The starting design was a helical minibinder of 93 residues, modelled against a CbrC family protein from Actinomycetes. Every structure and every change in binding described here came from prediction, not measurement.

Target sequence: MTQPRFRYHPDPVATGSAVPTVEACVLCGVARGWRYAGPIYGRQADVLCLYCIASGEAARALTGAVDFPCMFTDATNVPPGVPFAVVEEVTQRTPGFASWQQPSWLYHCGDGAAFLGPAGYEELRAHPDALEMMRDDLHQLGWPADQVGAMLRRMDAAGEPTAYLFRCLHCDVHLASWDAG

Starting binder sequence: MLEDVIEEVEIVIKEVKKYIKKGEPKEVHYVAIMQAFLLLIMAEKMDPDSEEAKITRDHIEKLKDLLENPNEEAPEKILKLQKKFKKKLKKLQ

The two are predicted to dock like this:
Amino acid sequence: MTQPRFRYHPDPVATGSAVPTVEACVLCGVARGWRYAGPIYGRQADVLCLYCIASGEAARALTGAVDFPCMFTDATNVPPGVPFAVVEEVTQRTPGFASWQQPSWLYHCGDGAAFLGPAGYEELRAHPDALEMMRDDLHQLGWPADQVGAMLRRMDAAGEPTAYLFRCLHCDVHLASWDAG
Amino acid sequence: MLEDVIEEVEIVIKEVKKYIKKGEPKEVHYVAIMQAFLLLIMAEKMDPDSEEAKITRDHIEKLKDLLENPNEEAPEKILKLQKKFKKKLKKLQ
């Protein structure tokens, strides 16, 4: 089975945002072998292929009549200065991912970062820069210094809380966000 | 289509005014991004040589410029741009 290439989401199968299917895409009518398994902020589709996401046809077709464009990830935390074309590609032509709260994409160097998947402590410790970002975020949220390490050690790729690992496409630093239900 | 675009810009003006009053510039930025996405979809359905299409695409380009070069004045500039857009569209009615 094949999938299109996504600059900001290189391996949707590995991240769990694509799952196998024998069914045809409801938009293009083609059975591609994979369906999108993440959230859709718009009209819903039972079987949506990744090619319809990559082309932008899915976002166009699943946009409501006049009020709300379809997206596969949220645009509320886009940093200043990121080009509109990047935001359009990230939010409308890139598979999103499941999270406990509404997901936010990470950006770096004026571009979207590449999503590498849900992460726990074991995945985070391989990337000291992402781990430090997480530590700093917890400090800014008011977590006591003596509790930050314990919180980080509880991160679980398949559980709660969950971290979400990204990599900058320009400088290769790793970034992470996290959430819980 | 013209009525739909006018309705959209009226909603955006109301929302932008609200967020400026509340001191929430991130929400103004978000509303502007959402409008740009929606207007691009609407513009694809317009006659590309029409005055409606030209006005809409010009607005989208100016909106993109504000979104890519944000500053403390950006929310008020977005509001001004919306009002100018609405005014131009209403002249076509």
């Amino acid at each position: 089975m094949t999938q299109p290439r996504f600059r900001y989401h290189p391996d949707p199968v590995a991240t769990g945002s694509a799952v196998p299917t024998v069914e045809a895409c409801v938009l293009c009518g083609v059975a591609r072998g994979w369906r999108y398994a993440g959230p859709i902020y718009g009209r819903q589709a039972d079987v949506l292929c990744l090619y319809c996401i990559a082309s932008g046809e899915a976002a166009r077709a699943l946009t409501g009549a006049v009020d709300f464009p379809c997206m596969f990830t949220d645009a509320t935390n886009v940093p200043p200065g990121v080009p509109f074309a990047v935001v359009e590609e990230v939010t409308q032509r890139t598979p999103g991912f499941a999270s406990w709260q509404q997901p936010s994409w990470l950006y770096h160097c004026g571009d979207g970062a590449a999503f590498l998947g849900p992460a726990g402590y074991e995945e985070l410790r391989a990337h000291p820069d992402a781990l430090e970002m997480m530590r700093d975020d917890l400090h800014q949220l008011g977590w006591p210094a003596d509790q930050v390490g314990a919180m980080l050690r509880r991160m679980d790729a398949a559980g709660e809380p969950t971290a979400y690992l990204f990599r900058c496409l320009h400088c290769d630093v790793h970034l992470a966000s996290w959430d819980a239900g | 289509m013209l009525e739909d675009v006018i309705e959209e810009v009226e909603i955006v003006i109301k929302e932008v005014k609200k967020y400026i009053k509340k001191g929430e510039p991130k929400e103004v930025h978000y509303v502007a991004i959402m409008q740009a996405f929606l207007l691009l979809i609407m513009a694809e359905k317009m006659d590309p040589d029409s005055e409606e299409a030209k006005i809409t695409r010009d607005h989208i380009e100016k909106l993109k410029d504000l979104l890519e070069n944000p500053n403390e004045e950006a929310p008020e500039k977005i509001l001004k741009l919306q009002k100018k857009f609405k005014k131009k569209l209403k002249k076509l009615q």

The binder laid its second helix across a surface of loops and helices. Along that helix, Tyr30 rested on the target's Ala75 and Thr76, Met34 and Leu38 covered the target loop between Val66 and Met71, and Ile33, Phe37 and Ile41 reached further parts of the site. The binder's Ala36, Phe37 and Leu40 gathered around the target's Phe84, joined by Lys64 and Glu68 from the third helix.

Each mutant was compared with the template, meaning the best design up to that point. The starting design was the first template, and all substitutions were in the binder.

The first mutant, with methionine in place of Lys64, was predicted to bind worse than the template. Lysine had leaned on the target's Phe84, a contact its long hydrocarbon stem can make despite the charged tip. Methionine is similar in length and uncharged, yet the mutant could not be placed reliably on the target, leaving the loss unexplained.

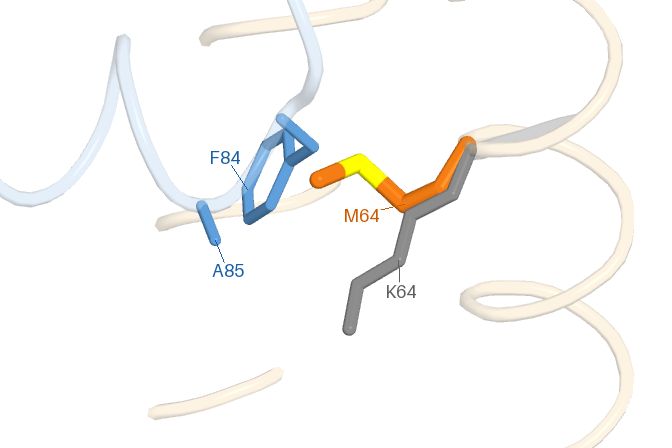
Methionine in place of Lys64, overlaid on the template's pose near the target's Phe84 and Ala85, with the old side chain gray, the new one orange and target residues blue. Here and below, any dashes link polar atoms that lie close in one sampled model; the text goes by what most predictions agree on, which may be fewer bonds.

With asparagine in place of Pro70, the binder's affinity was expected to fall sharply. This loop proline had sat against the target's Pro80, and no dependable pose emerged without it. A flexible, polar residue may have cost both a nonpolar contact and some of the loop's rigidity.

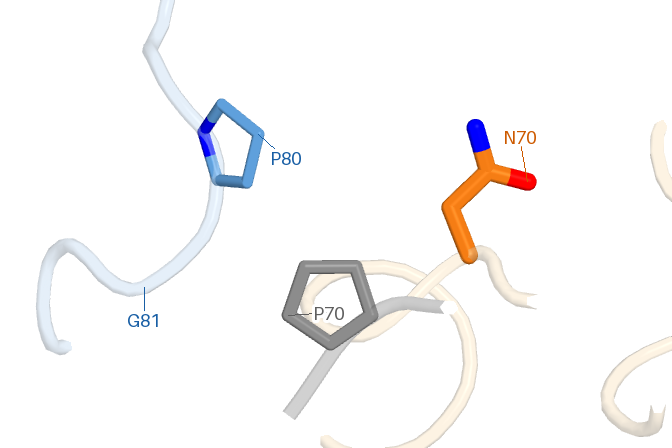
Asparagine in place of Pro70, overlaid on the template's pose beside the target's Pro80 and Gly81.

The complex with leucine in place of Glu8 was computed to be far less tight than the template's. Glu8, on the first helix, had only grazed the target's Val66. Leucine might seem a natural partner for valine, but the mutant's position was uncertain, and that faint original contact did not explain so large a drop.

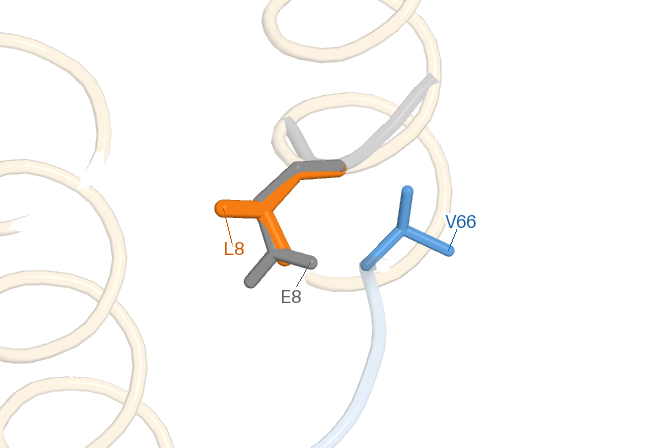
Leucine in place of Glu8, laid onto the template's pose near the target's Val66.

When threonine in place of Tyr30, valine in place of Ile41 and histidine in place of Glu68 were introduced together, predicted binding weakened. The first two shortened side chains that had met the target's Ala75 and Thr76, and its Thr63, respectively. The third removed a residue that had touched the target's Pro83 and hydrogen-bonded to its Phe84 backbone. The mutant gave no trustworthy pose, and the blame could not be divided.

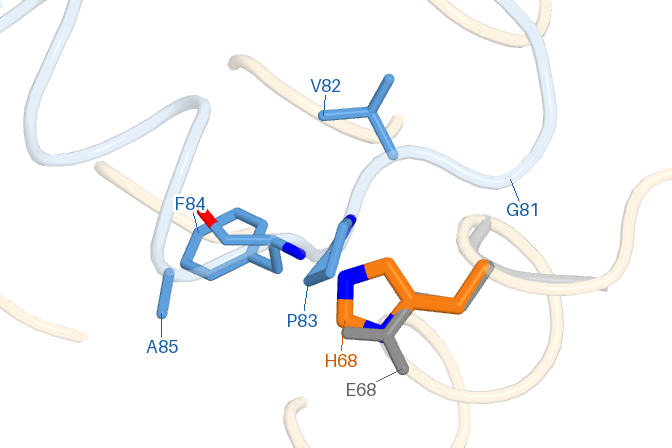
Histidine in place of Glu68, overlaid on the template's pose along the target's Gly81 to Ala85.

A mutant with asparagine in place of Tyr30 was judged about equal to the template in predicted binding. Asparagine let go of the target's Ala75, stayed on Thr76 and added a hydrogen bond to the backbone of Asn77. Loops often leave backbone groups available to a small amide, and that bond may have offset the lost packing. The template kept its tyrosine.

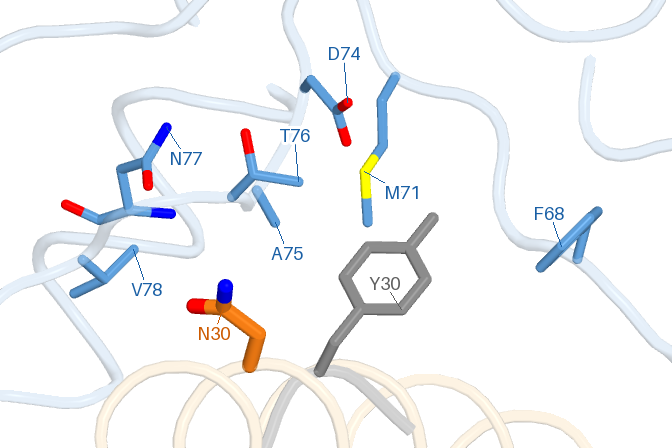
Asparagine in place of Tyr30, with target residues including Ala75, Thr76 and Asn77.

Given isoleucine in place of Lys64, the binder was expected to lose a great deal of affinity. A flexible, charged side chain beside the target's Phe84 became a shorter, branched, nonpolar one. That looks reasonable next to an aromatic ring, but there was no convincing model of the complex to show why it fared poorly here.

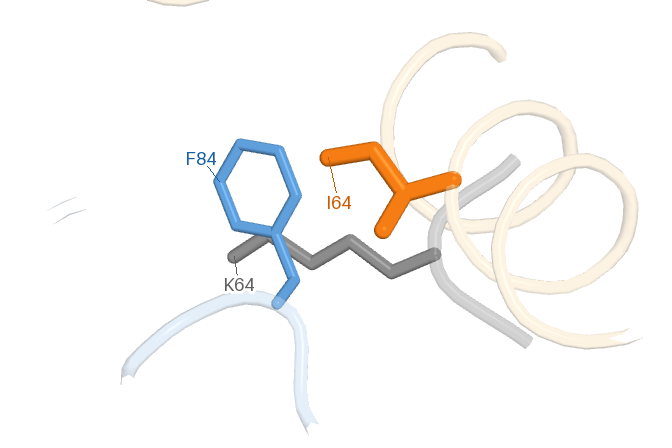
Isoleucine in place of Lys64, laid onto the template's pose beside the target's Phe84.

The mutant with leucine in place of Phe37 was modelled as binding far more tightly than the template. From the middle of the second helix, phenylalanine had contacted the target's Pro69, Phe84, Val87, Glu88 and Gln92. Leucine kept all of these but Val87. Since it gained no partner, the likely explanation was fit: a smaller aliphatic side chain may settle between the target's loop and helix more comfortably than a rigid ring. This mutant became the template.

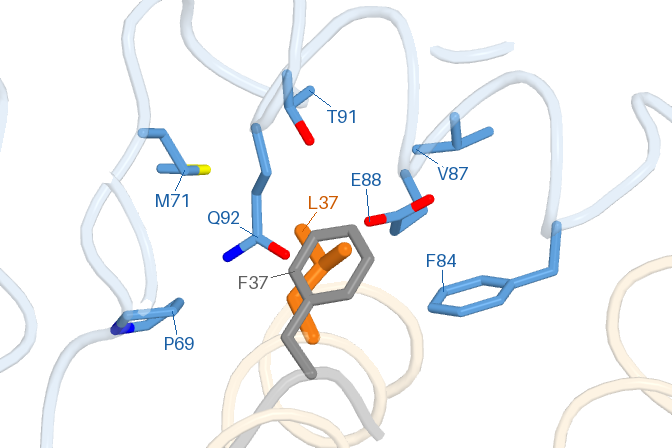
Leucine in place of Phe37, among target residues including Pro69, Phe84, Val87, Glu88 and Gln92.

When isoleucine in place of Lys64 was introduced into this new template, computed binding was greatly weakened. Lysine had still been resting on the target's Phe84, and the mutant again lacked a reliable pose. Leucine at position 37 had not made this substitution tolerable.

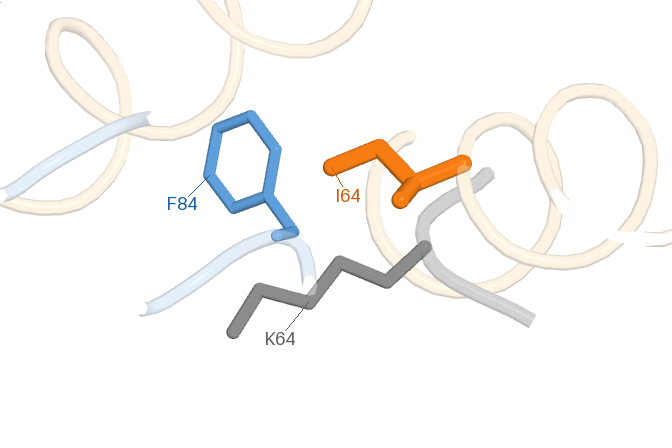
Isoleucine in place of Lys64, overlaid on the Leu37 template's pose near the target's Phe84.

A mutant carrying glutamate in place of Met34 was predicted to bind worse. Methionine had nestled against the target's Phe68, Pro69 and Met71, whereas glutamate only brushed the latter two. This nonpolar patch probably offered a carboxylate little in return for giving up its water.

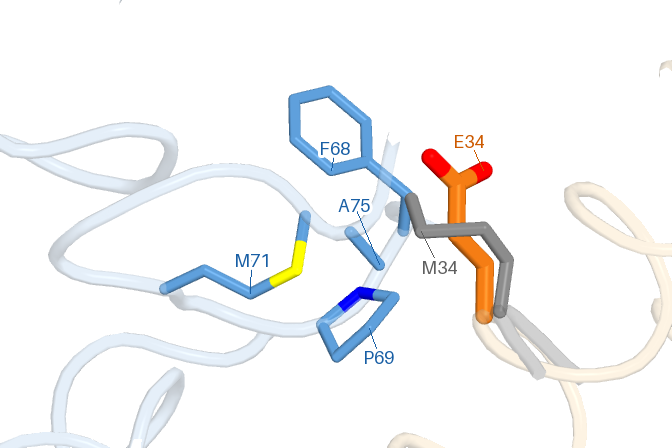
Glutamate in place of Met34, facing the target's Phe68, Pro69, Met71 and Ala75.

With methionine in place of Ala36, phenylalanine in place of Leu37 and valine in place of Ile41, expected affinity fell steeply. Ala36 and Leu37 had both touched the target's Phe84, while Ile41 had met its Ala59, Arg60 and Thr63. The new contacts could not be established. Restoring phenylalanine reversed a large gain and plausibly contributed, though the other two substitutions were never tested alone.

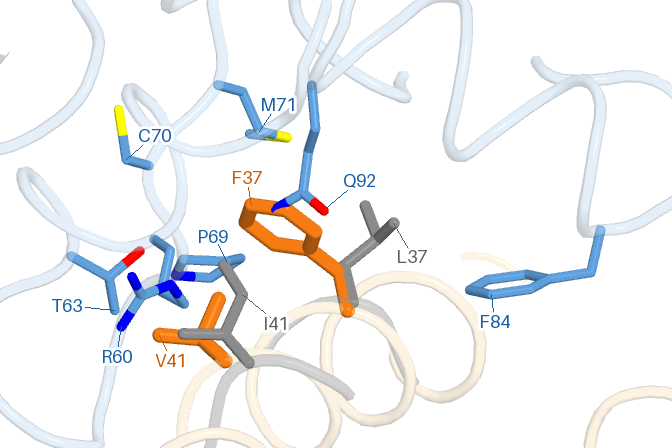
Phenylalanine in place of Leu37 and valine in place of Ile41, overlaid on the template's pose near the target's Arg60, Thr63, Pro69 and Phe84.

The complex with isoleucine in place of Leu67 was computed to be tighter than the template's. On the third helix, Leu67 had shared a backbone-to-backbone hydrogen bond with the target's Gly81. Isoleucine instead pressed against the target's Phe84, and the binder's Glu68 took over the Gly81 bond. Moving the side chain's branch point apparently added nonpolar packing without sacrificing the polar link. Ile67 joined Leu37 in the template.

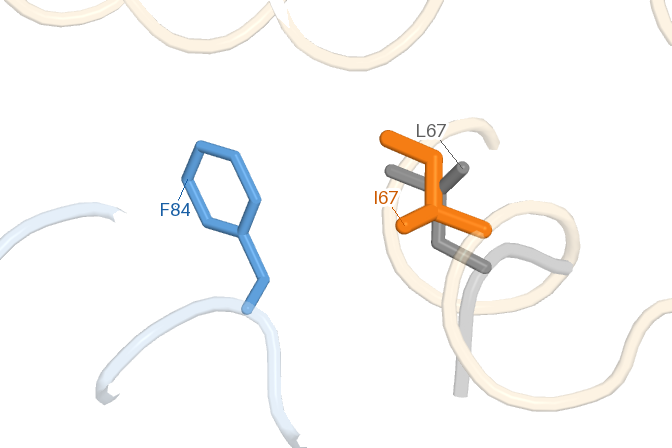
Isoleucine in place of Leu67, beside the target's Phe84.

Introducing tryptophan in place of Glu8, methionine in place of Leu37 and tryptophan in place of Ile67 weakened predicted binding severely. Trp8 hardly reached the target's Val66, and Met37 lost leucine's contact with its Glu88. Trp67 left the target's Phe84 for Val78, Pro79, Pro80 and Val87, and hydrogen-bonded to the backbone at Gly81 and Val82.

Other contacts shifted too: the binder's Ile33 traded the target's Val78 for Phe84, and the binder's Ile41 lost the target's Ala59. The added bulk may have disturbed how the helices sat, though no single substitution could be blamed. Many new contacts did not add up to a better design.

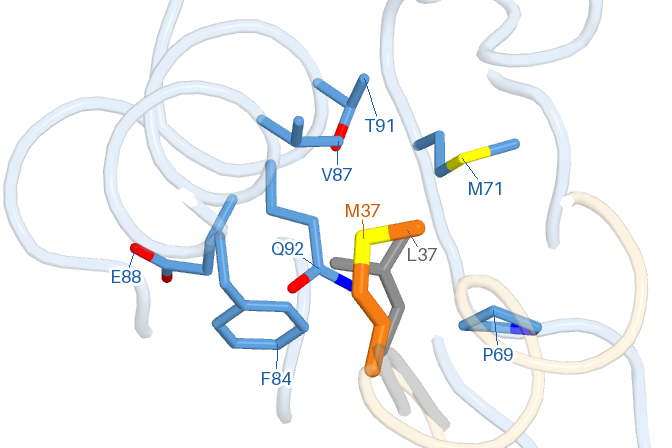
Methionine in place of Leu37, among target residues including Pro69, Phe84, Glu88 and Gln92.

The mutant with lysine in place of Leu40 was judged roughly equivalent in predicted binding. Leucine had lain against the target's Phe84, while lysine ran alongside its Glu88 and formed a salt bridge with it. Exchanging nonpolar packing for a charge pair seemed an even trade, and the template stayed as it was.

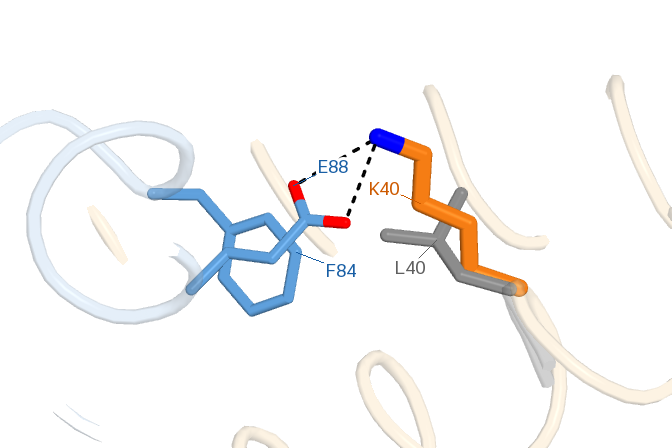
Lysine in place of Leu40, with the target's Phe84 and Glu88.

With isoleucine in place of Lys64, now alongside both Leu37 and Ile67, affinity was expected to drop sharply. As before, lysine had contacted the target's Phe84, and the mutant yielded no credible arrangement from which to read a cause.

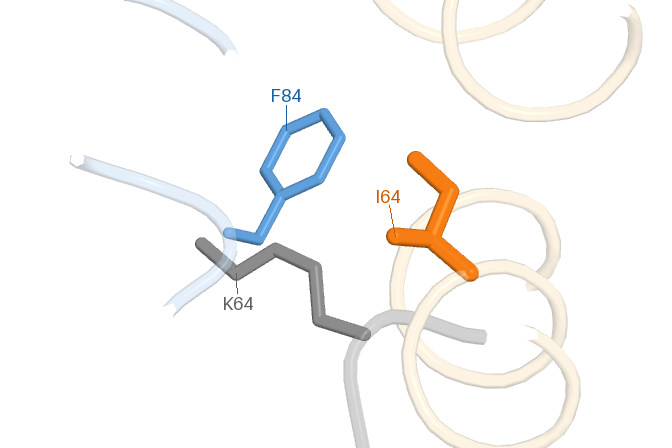
Isoleucine in place of Lys64, overlaid on the Ile67 template's pose next to the target's Phe84.

The mutant with methionine in place of Glu68 was modelled as binding less tightly than the template. Glutamate had touched the target's Pro83 and Phe84 and made hydrogen bonds to its backbone at Gly81 and Phe84. Methionine lay against the target's Val82 and Pro83 with neither bond. Backbone amides near the start of a helix make good partners for a carboxylate, a role methionine presumably could not fill.

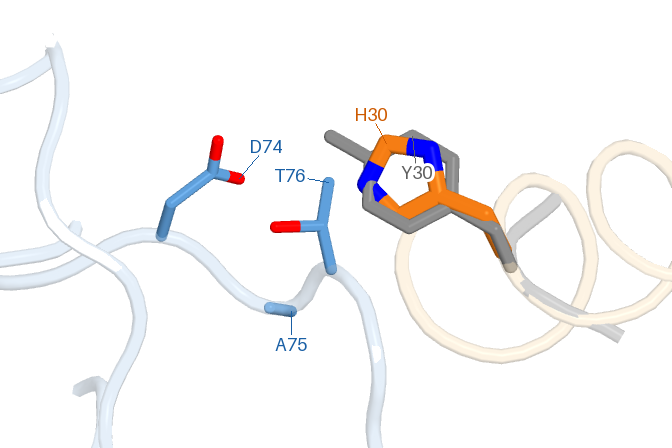
waitHistidine in place of Tyr30, near the target's Asp74, Ala75 and Thr76.

Just before that methionine mutant, histidine in place of Tyr30 had been introduced into the same template, leaving predicted binding essentially unchanged. The smaller ring stayed on the target's Ala75 and Thr76 but lost tyrosine's packing and hydrogen bond with Asp74, suggesting that these added little. Neither His30 nor Met68 was carried forward.

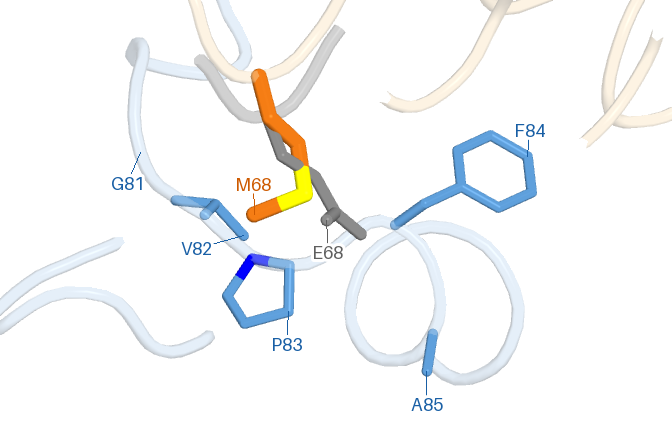
Methionine in place of Glu68, along the target's Gly81 to Ala85.

A mutant combining asparagine in place of Glu8, lysine in place of Leu40 and isoleucine in place of Lys64 was predicted to bind better. Where Glu8 had scarcely reached the target's Val66, Asn8 hydrogen-bonded to its backbone. Lys40 paired with the target's Glu88, and Ile64 sat against the target's Phe84, although the binder's Glu68 lost its bond to the target's Gly81.

Alone, Lys40 had been neutral and Ile64 very damaging, while Asn8 was untested. Perhaps the new lysine made up for the charge removed at position 64, or asparagine supplied an extra anchor. The credit belonged to the combination, and all three entered the template.

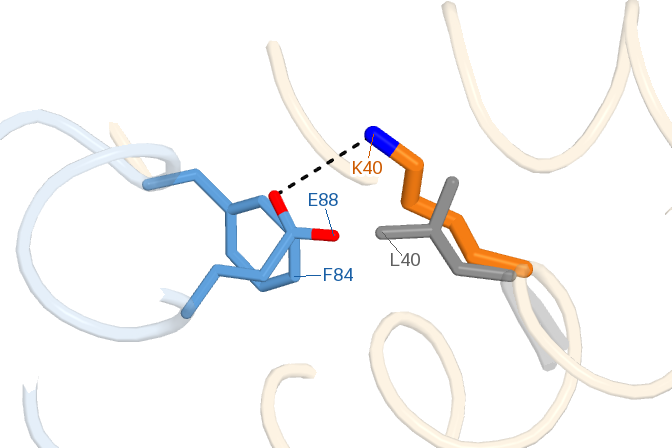
Lysine in place of Leu40 in the triple mutant, with the target's Phe84 and Glu88.

With tryptophan in place of Lys45, affinity was expected to hold about steady. On the second helix, lysine had only skimmed the target's Arg60 and Thr63. Tryptophan made fuller contact with Thr63, but this spot was perhaps too peripheral to matter, and lysine stayed.

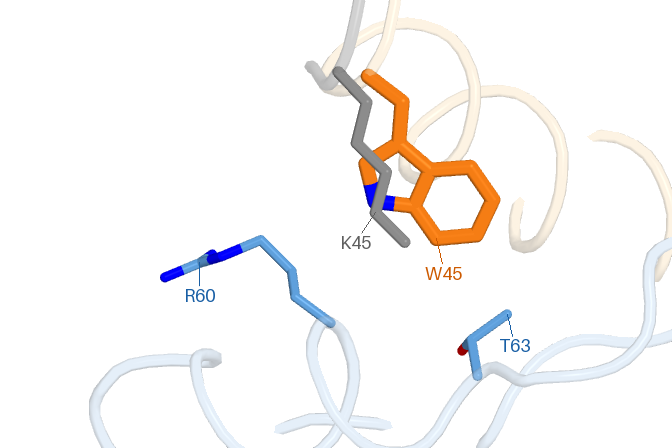
Tryptophan in place of Lys45, near the target's Arg60 and Thr63.

The best design overall carried Asn8, Leu37, Lys40, Ile64 and Ile67. It had a confidently modelled interface and was predicted to bind far better than the starting design.

Final binder sequence: MLEDVIENVEIVIKEVKKYIKKGEPKEVHYVAIMQALLLKIMAEKMDPDSEEAKITRDHIEKLIDLIENPNEEAPEKILKLQKKFKKKLKKLQ

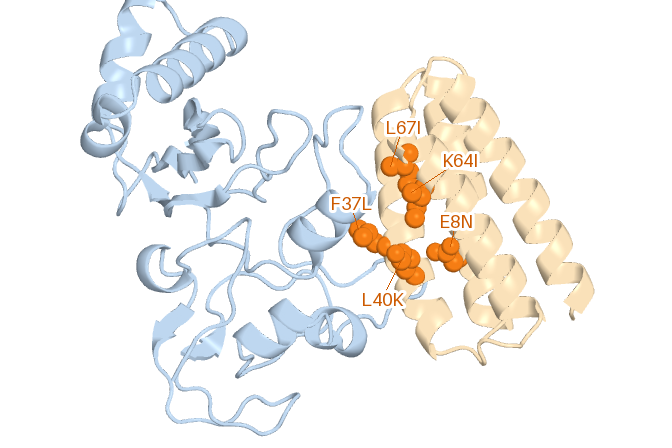
The whole final complex, with the target pale blue, the binder pale orange and side chains that differ from the start as orange spheres.

For this target, the predictions favored well-fitted aliphatic side chains around its Phe84, above all leucine at binder position 37, supported by isoleucine at 67. They favored keeping methionine at 34 against the target's nonpolar loop patch, glutamate at 68 for backbone hydrogen bonding, and proline at 70 against the target's Pro80. Isoleucine at 64 was favored only in company with asparagine at 8 and lysine at 40. Binder positions 30 and 45 were more forgiving.

The choices to avoid, by the same predictions, were phenylalanine at 37, a negative charge at 34, leucine at 8, a lone nonpolar substitution at 64, and several bulky additions at once.